How can an antibody grip a surface that mixes exposed strands, greasy side chains, polar loops and acidic groups? Covering nonpolar atoms is favorable, but polar groups that lose their water need new partners. That is the problem at this site on Escherichia coli maltodextrin glucosidase. The structures here are modeled, so read every binding effect as a prediction.

Target sequence: MLYAEDNVVVFVRVLNQQRVLVAINRGEACEVVLPASPFLNVAQWQRKEGHGQLTNGILALPAISATVWMN

Starting antibody Fv: VH: QVQLKESGPGLVQPSQTLSLTCTVSGFSLTNHPVNWVRQATGRGLEWMGGVGADGGPTYNSALKSRLTITRDTSKSQVFLKMHSLQSEDTATYYCARRGSRGRIIQRGLVAWGQGTTVTVSS VL: DIQMTQSPASLSASLGETVTIECRASEDIGQILAWYQQKPGKSPQLLIYNADRLATGVPSRFSGSGSGTQYSLKINSLQSEDVASYFCQHEELNKYTFGGGTKLELK

A model of the two together, with the target as the first chain:
Amino acid sequence: MLYAEDNVVVFVRVLNQQRVLVAINRGEACEVVLPASPFLNVAQWQRKEGHGQLTNGILALPAISATVWMN
Amino acid sequence: QVQLKESGPGLVQPSQTLSLTCTVSGFSLTNHPVNWVRQATGRGLEWMGGVGADGGPTYNSALKSRLTITRDTSKSQVFLKMHSLQSEDTATYYCARRGSRGRIIQRGLVAWGQGTTVTVSS
Amino acid sequence: DIQMTQSPASLSASLGETVTIECRASEDIGQILAWYQQKPGKSPQLLIYNADRLATGVPSRFSGSGSGTQYSLKINSLQSEDVASYFCQHEELNKYTFGGGTKLELK
């Protein structure tokens, strides 16, 4: 669990050697600053579902959305 | 209290490199991006670039070729270096930060430094 | 790149009047627009974000509106302390674009 507050939940799941980053926003469009973590090396993440964006440690989430990245 | 303060030389000669420092307090650079904005006397505001919470920079495309923005998180400082100065670079330089509630960042630059004036003349 | 065009460039008005400042974006910006006030000799201060949301401590005589490419800042009942330059601004992916500014003076 990386972040859970108000309408936003962000977490990483690890299954064997595959990592999945999930961001869920149940509210208005928002931007979340993510904590420093070795699991968040953005250059290795590929967005597989949704329209959220992760740039320079900022996670931009559309309103009422779910976004999934994998590496 | 969130505070930002710019410092650097007041007078610089053409073709030289500008070096500016933004010293911040009341927040961690690992939690908040910091941006540089300049303003020539009697003119508009120009976003120059910034450094993200992860240390990655973002630049105005018009300035990218001569601009480098870095930081030192242990000193709570953000640095701006700009090469090949010309008279058009005479301006007040500000550093600024968006507002936040926890890790949710709000839109708009709510916290600004007082600015530092740089004159480029021979 | 998105361009922001403000009008008018300068404006004179009397105390108590209502003034409107316009900002036009080169494409639909989805109400991701802020307004700043800059008093002479001071740093800019945020007035409005997301097109119509007042920043903390901003008097209710300020209001913002608009959608798509057209946005406005309205100042009701102009006060002497409202003499300033006003800037609109769009942001996207940690990039910022300012309008050219509007200088407001008292008649």

Numbering runs sequentially along each chain. Antibody residues are marked VH or VL, and unmarked residues belong to the target. Each design builds on the current lead, initially the starting Fv.

Q: VH Gly52 in CDR-H2 grazes Asn56, and VL Leu93 in CDR-L3 rests against Gln53. Would VH G52M/VL L93M be predicted to mature affinity?

A: No, predicted affinity erodes sharply, and the lead stays. No reliable binding arrangement emerges. Methionine may not fit where glycine sat, but either edit could be responsible.

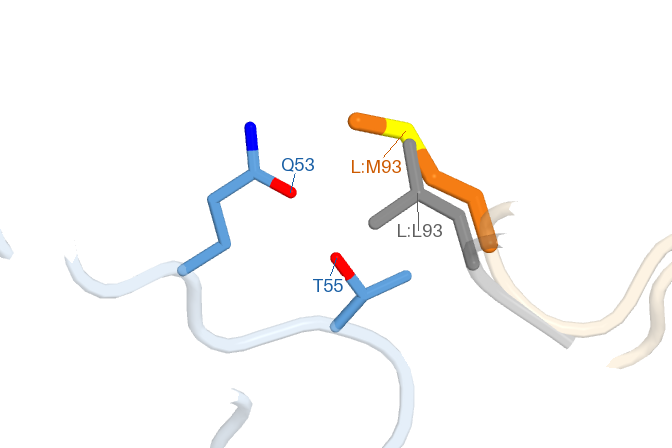
VL L93M overlaid on the earlier pose near Gln53 and Thr55, with the old side chain gray, the new one orange and target residues blue. Dashes in these pictures mark polar contacts in a single prediction; only those that persist from model to model count as bonds in the text.

Q: VH Asp54 lies against Asn56, and VH Ile104 in CDR-H3 against Tyr3 and Cys30. Could VH D54L/I104L weaken the modeled interaction?

A: Yes, it likely weakens it greatly and is dropped. The model cannot place the antibody with confidence. Lost polarity or altered branching might matter, but their effects cannot be separated.

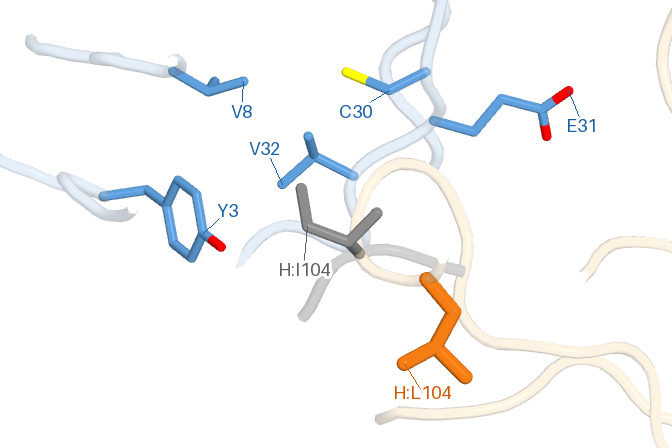
VH I104L overlaid on the earlier pose near Tyr3 and Cys30.

Q: VH Ile105 leans on Glu31, and their backbones share a hydrogen bond. After VH I105G, does predicted binding go down?

A: Yes, steeply, so the lead stands. Docking becomes uncertain. Glycine can still form backbone bonds, so the likely cost is lost packing and a floppier CDR-H3.

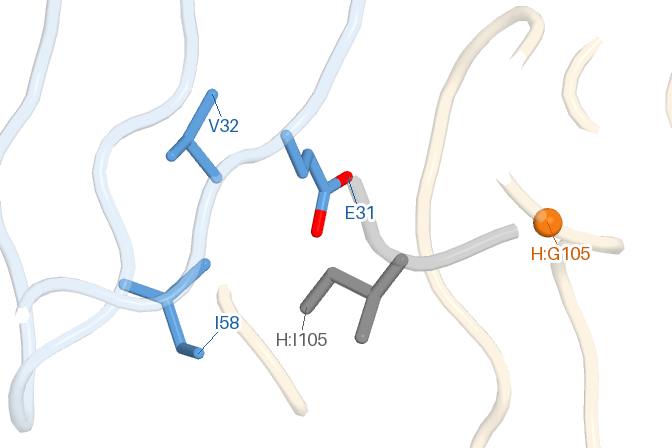
VH I105G overlaid on the earlier pose near Glu31, Val32 and Ile58.

Q: VH Asp54 touches Asn56, to which the VH Gly56 backbone hydrogen-bonds. Say we engineer in VH D54Y/G56L: predicted gain, loss or no real change?

A: No real change, and neither edit is kept. Both new residues contact Asn56 and form backbone hydrogen bonds with it, and the tyrosine also reaches Gly57. Extra bulk against this polar loop apparently earns little.

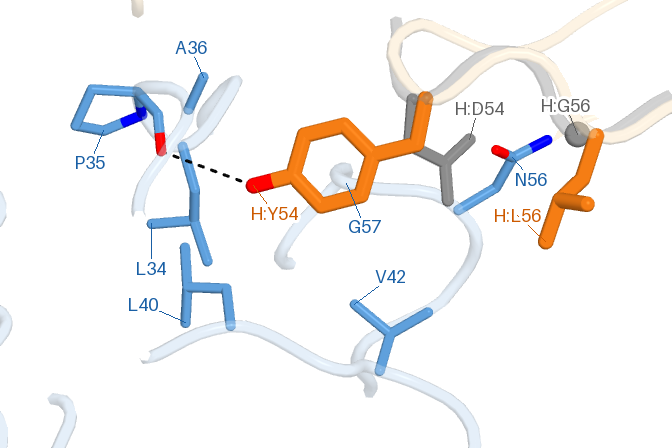
VH D54Y/G56L beside Asn56 and Gly57.

Q: VH Thr30 in CDR-H1 only brushes Val33. Which is predicted to bind more tightly, VH T30V or the current lead?

A: Neither; they look equivalent, and the lead stays. Valine is just as peripheral, probably too distant for its greasier surface to count.

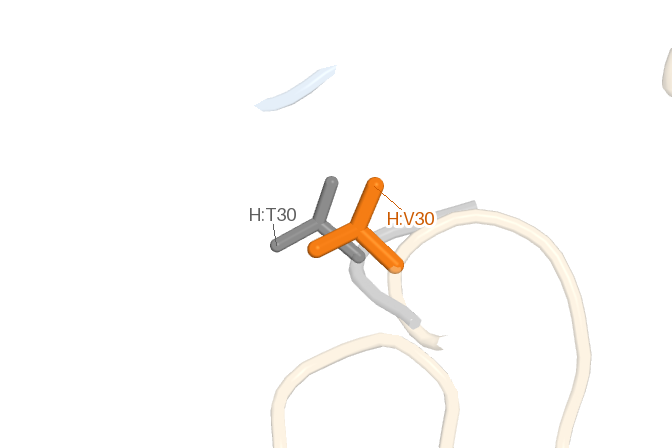
VH T30V, with no target residue close enough to draw.

Q: VH Asn31 also skims Val33. Would VH N31D count as affinity-maturing in the model?

A: No, predicted affinity stays flat, and the edit is set aside. Aspartate makes the same glancing contact, so its charge probably remains in water.

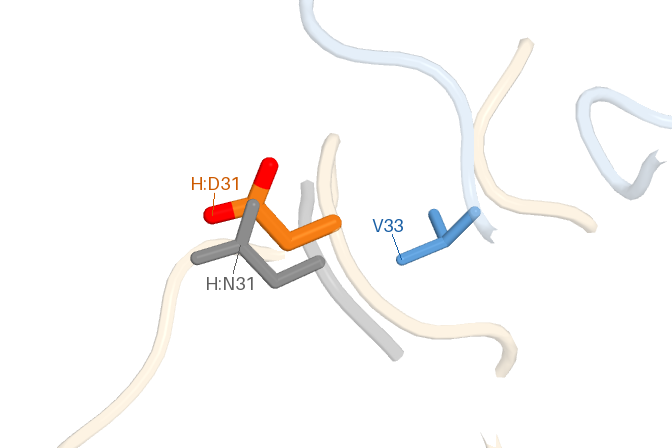
VH N31D near Val33.

Q: VL Leu93 contacts Gln53, while VL Asn94 hovers near Thr55, Asn56 and Ile58. Could VL L93F/N94Q weaken predicted binding?

A: Unlikely; it should strengthen it greatly, and this becomes the current lead. The phenylalanine spreads across Glu31, Gln53, Thr55, Ile58, Leu59 and Ala60. The glutamine hydrogen-bonds to the Thr55 backbone and rests on Ile58, while VH Asp54 gains a backbone bond with Asn56. A broad ring and a longer amide plausibly reach surface their predecessors missed, though the credit belongs to the pair.

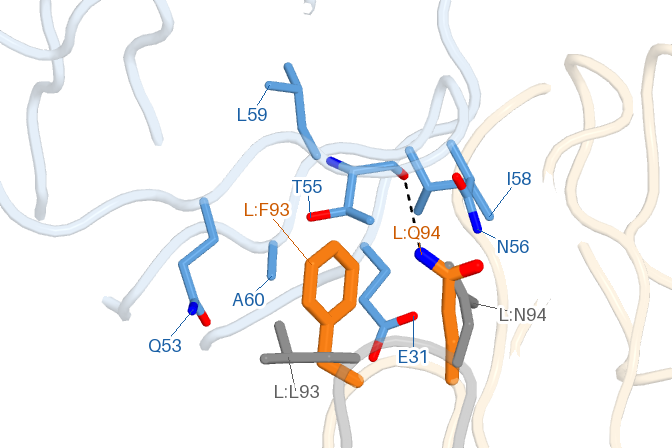
VL L93F/N94Q among Glu31, Gln53, Thr55, Asn56, Ile58, Leu59 and Ala60.

Q: VH Asp54 now hydrogen-bonds to the Asn56 and Gly57 backbones, and VL Phe93 covers the patch around Ile58. Does modeled binding fall after VH D54N/VL F93Y?

A: Yes, a long way, and the lead holds. No dependable complex appears. Burying the tyrosine hydroxyl could be costly, as could neutralizing the aspartate.

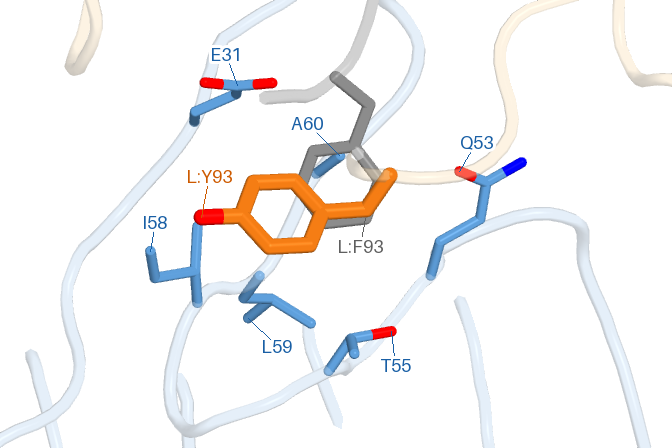
VL F93Y with Glu31, Gln53, Thr55, Ile58, Leu59 and Ala60.

Q: The VH Gly56 backbone bonds to Asn56, and VL Phe93 fills its patch. With VH G56K/VL F93W, should we expect gain, loss or no real change?

A: A large predicted loss, so both edits are discarded. The binding mode is unresolved. Tryptophan may be too large for the patch, although the lysine could also be at fault.

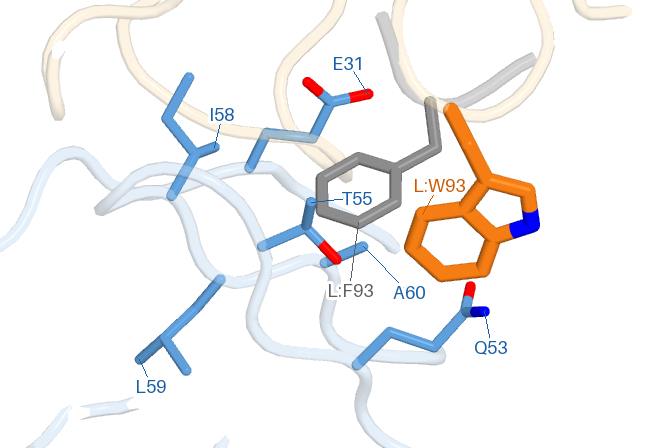
VL F93W overlaid on the earlier pose near Gln53, Thr55 and Ile58.

Q: VH Arg98 in CDR-H3 forms a salt bridge with Glu31. Which should bind more tightly, VH R98F or the current lead?

A: The lead, by a wide predicted margin. The variant finds no convincing placement, probably because an uncharged ring cannot compensate the glutamate's charge.

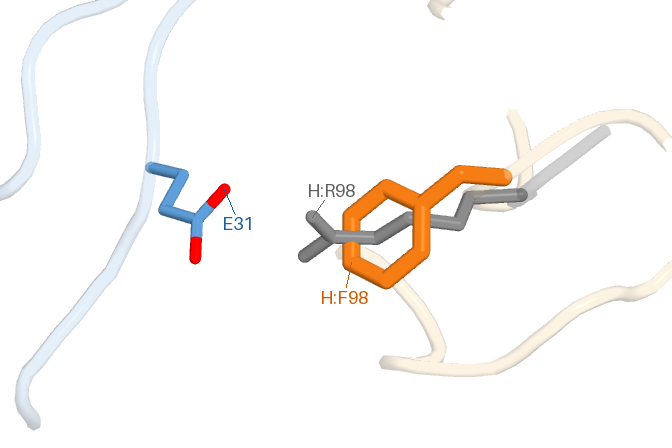
VH R98F overlaid on the earlier pose near Glu31.

Q: VH Gly56 bonds to Asn56. VH Arg103 lies along Tyr3, Val33 and Pro35 and hydrogen-bonds to the Val33 backbone. Would VH G56I/R103K mature computed affinity?

A: No, computed affinity erodes badly, and the lead remains. The model settles on no trustworthy complex. Lysine keeps the charge but lacks arginine's flat, bond-donating tip, and branched isoleucine may strain CDR-H2. Either could explain it.

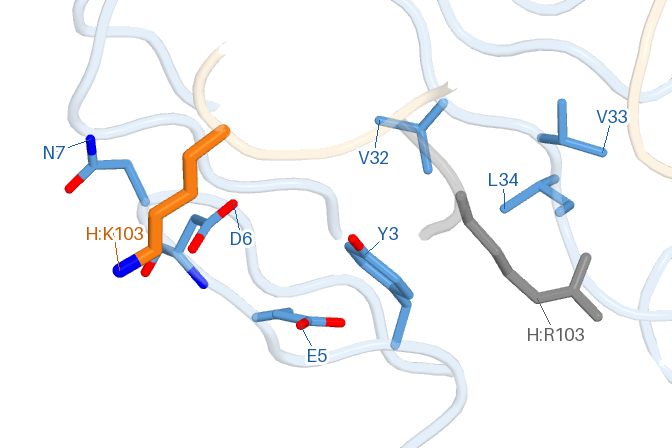
VH R103K overlaid on the earlier pose near Tyr3, Val33 and Leu34.

Q: VH Asn31 skims Val33, and VH Ala53 shares a backbone hydrogen bond with Asn56. Could VH N31D/A53P weaken the modeled interaction?

A: Unlikely; it should strengthen it, and this becomes the current lead. Proline gives up that bond but nestles against Val33 and Ile58, and may stiffen the loop. The aspartate stays peripheral and was neutral alone in the starting Fv, so proline is the probable contributor.

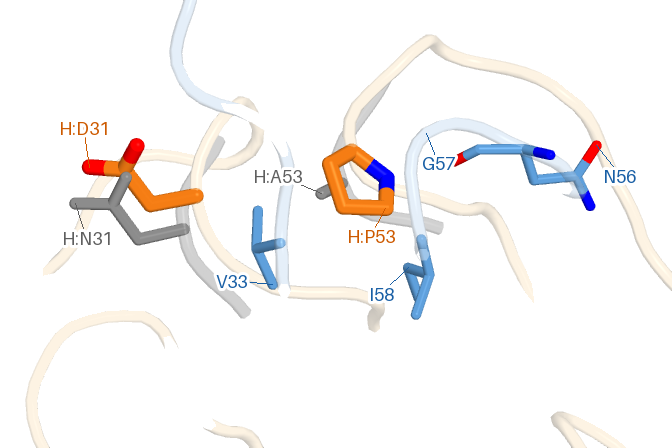
VH N31D/A53P near Val33, Asn56, Gly57 and Ile58.

Q: The backbones of VH Gly56 and VH Pro57 both hydrogen-bond to Asn56. After VH G56L/P57H, does predicted binding drop?

A: Yes, heavily, so the lead is unchanged. Leucine merely leans on Asn56 and histidine scarcely reaches it. Both bonds vanish, as does that from VL Gln94 to Thr55. Since leucine was tolerated earlier alongside VH D54Y, losing the proline's constraint, or this particular combination, may distort the loop.

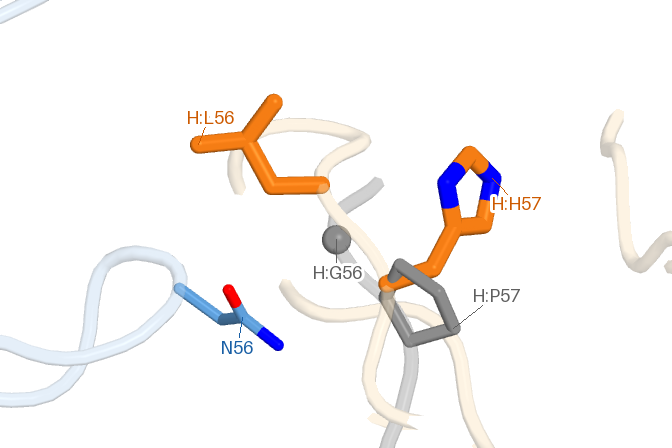
VH G56L/P57H beside Asn56.

Q: VH Arg103 contacts Tyr3 and Pro35 and bonds to Val33, while VL Phe93 covers the Ile58 patch. Say we introduce VH R103Q/VL F93G: predicted gain, loss or no real change?

A: Loss, and the design is dropped. Glutamine preserves the Val33 bonds and Tyr3 contact but misses Pro35, and glycine makes no lasting contact. Uncovering the patch is a plausible cause, though neither edit is isolated.

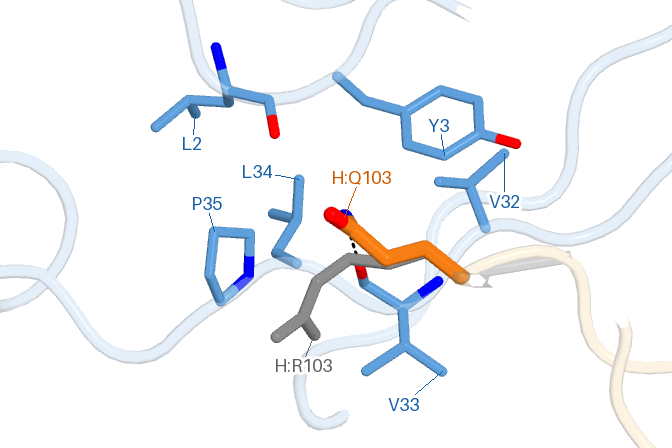
VH R103Q near Tyr3, Val33 and Pro35.

Q: VH Pro53 sits on Val33 and Ile58, and VH Arg98 pairs with Glu31. Which is modeled to bind more tightly, VH P53F/R98L or the current lead?

A: The lead is, and it stays. In the variant, phenylalanine touches only Val33, the salt bridge disappears and the antibody shifts. CDR-H3 picks up contacts with Glu5, Asp6 and Val33, but VH Pro33 leaves Ile58 and VH Asp54 releases Asn56 and Gly57. The new contacts apparently cannot replace those anchors.

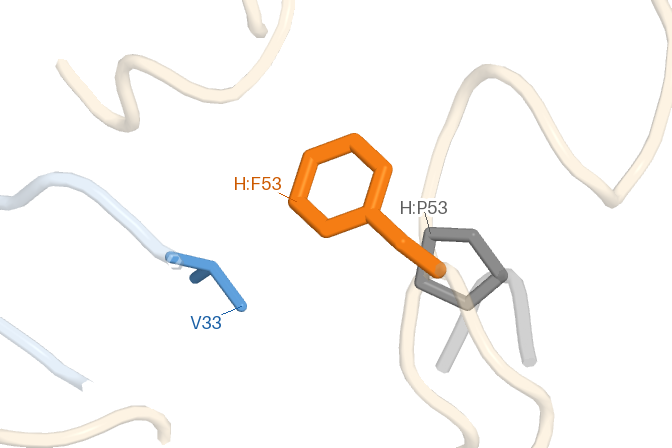
VH P53F near Val33, with the old binder overlaid on the new pose.

Q: VH Ile105 bonds to the Glu31 backbone and now rests on Val33 and Ile58. Would VH I105L be predicted to mature affinity?

A: Yes, predicted affinity improves, and this becomes the current lead. Leucine keeps those interactions and also presses against Glu31, while VL Gln94 gains a hydrogen bond to Asn56. Branching farther from the backbone seems to fit better while preserving the bulk that glycine lacked.

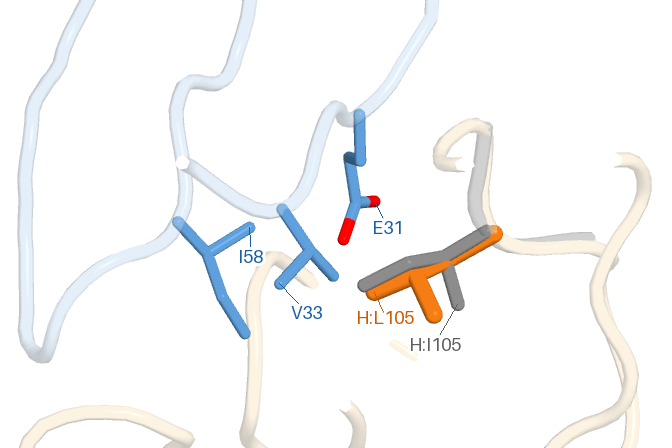
VH I105L among Glu31, Val33 and Ile58.

The best design overall carries VH N31D/A53P/I105L and VL L93F/N94Q. Its interface is modeled with confidence, and it is predicted to bind far better than the starting Fv.

Final sequences: VH: QVQLKESGPGLVQPSQTLSLTCTVSGFSLTDHPVNWVRQATGRGLEWMGGVGPDGGPTYNSALKSRLTITRDTSKSQVFLKMHSLQSEDTATYYCARRGSRGRILQRGLVAWGQGTTVTVSS VL: DIQMTQSPASLSASLGETVTIECRASEDIGQILAWYQQKPGKSPQLLIYNADRLATGVPSRFSGSGSGTQYSLKINSLQSEDVASYFCQHEEFQKYTFGGGTKLELK

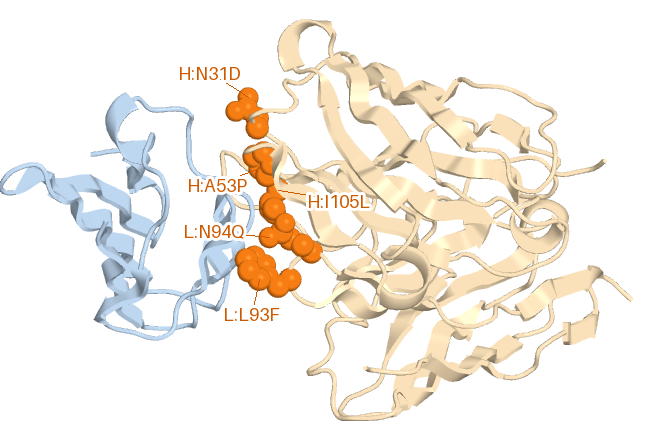
The whole final complex, with the target pale blue, the binder pale orange and side chains that differ from the start as orange spheres.

So what does this target want? The predictions favor closely fitted nonpolar side chains around Val33 and Ile58: prolines at VH 33 and 53, leucine at VH 105 and phenylalanine at VL 93. They favor positive partners for the acids, with VH Arg98 and VH Arg107 at Glu31 and VH Arg101 at Asp6. VH Arg103 and VH Leu105 pair with the backbone of the Glu31–Val33 strand. The Thr55–Gly57 loop takes hydrogen bonds from VL Gln94 and from VH Asp54, VH Gly56, VH Pro57 and VH Thr58.

The predictions argue against removing the charge at VH 98 or the side chain at VH 105. Less firmly, since those edits came in pairs, they discourage replacing VL Phe93 or VH Arg103 and adding bulk along CDR-H2. Edits at the outlying VH 30 and 31 promise little.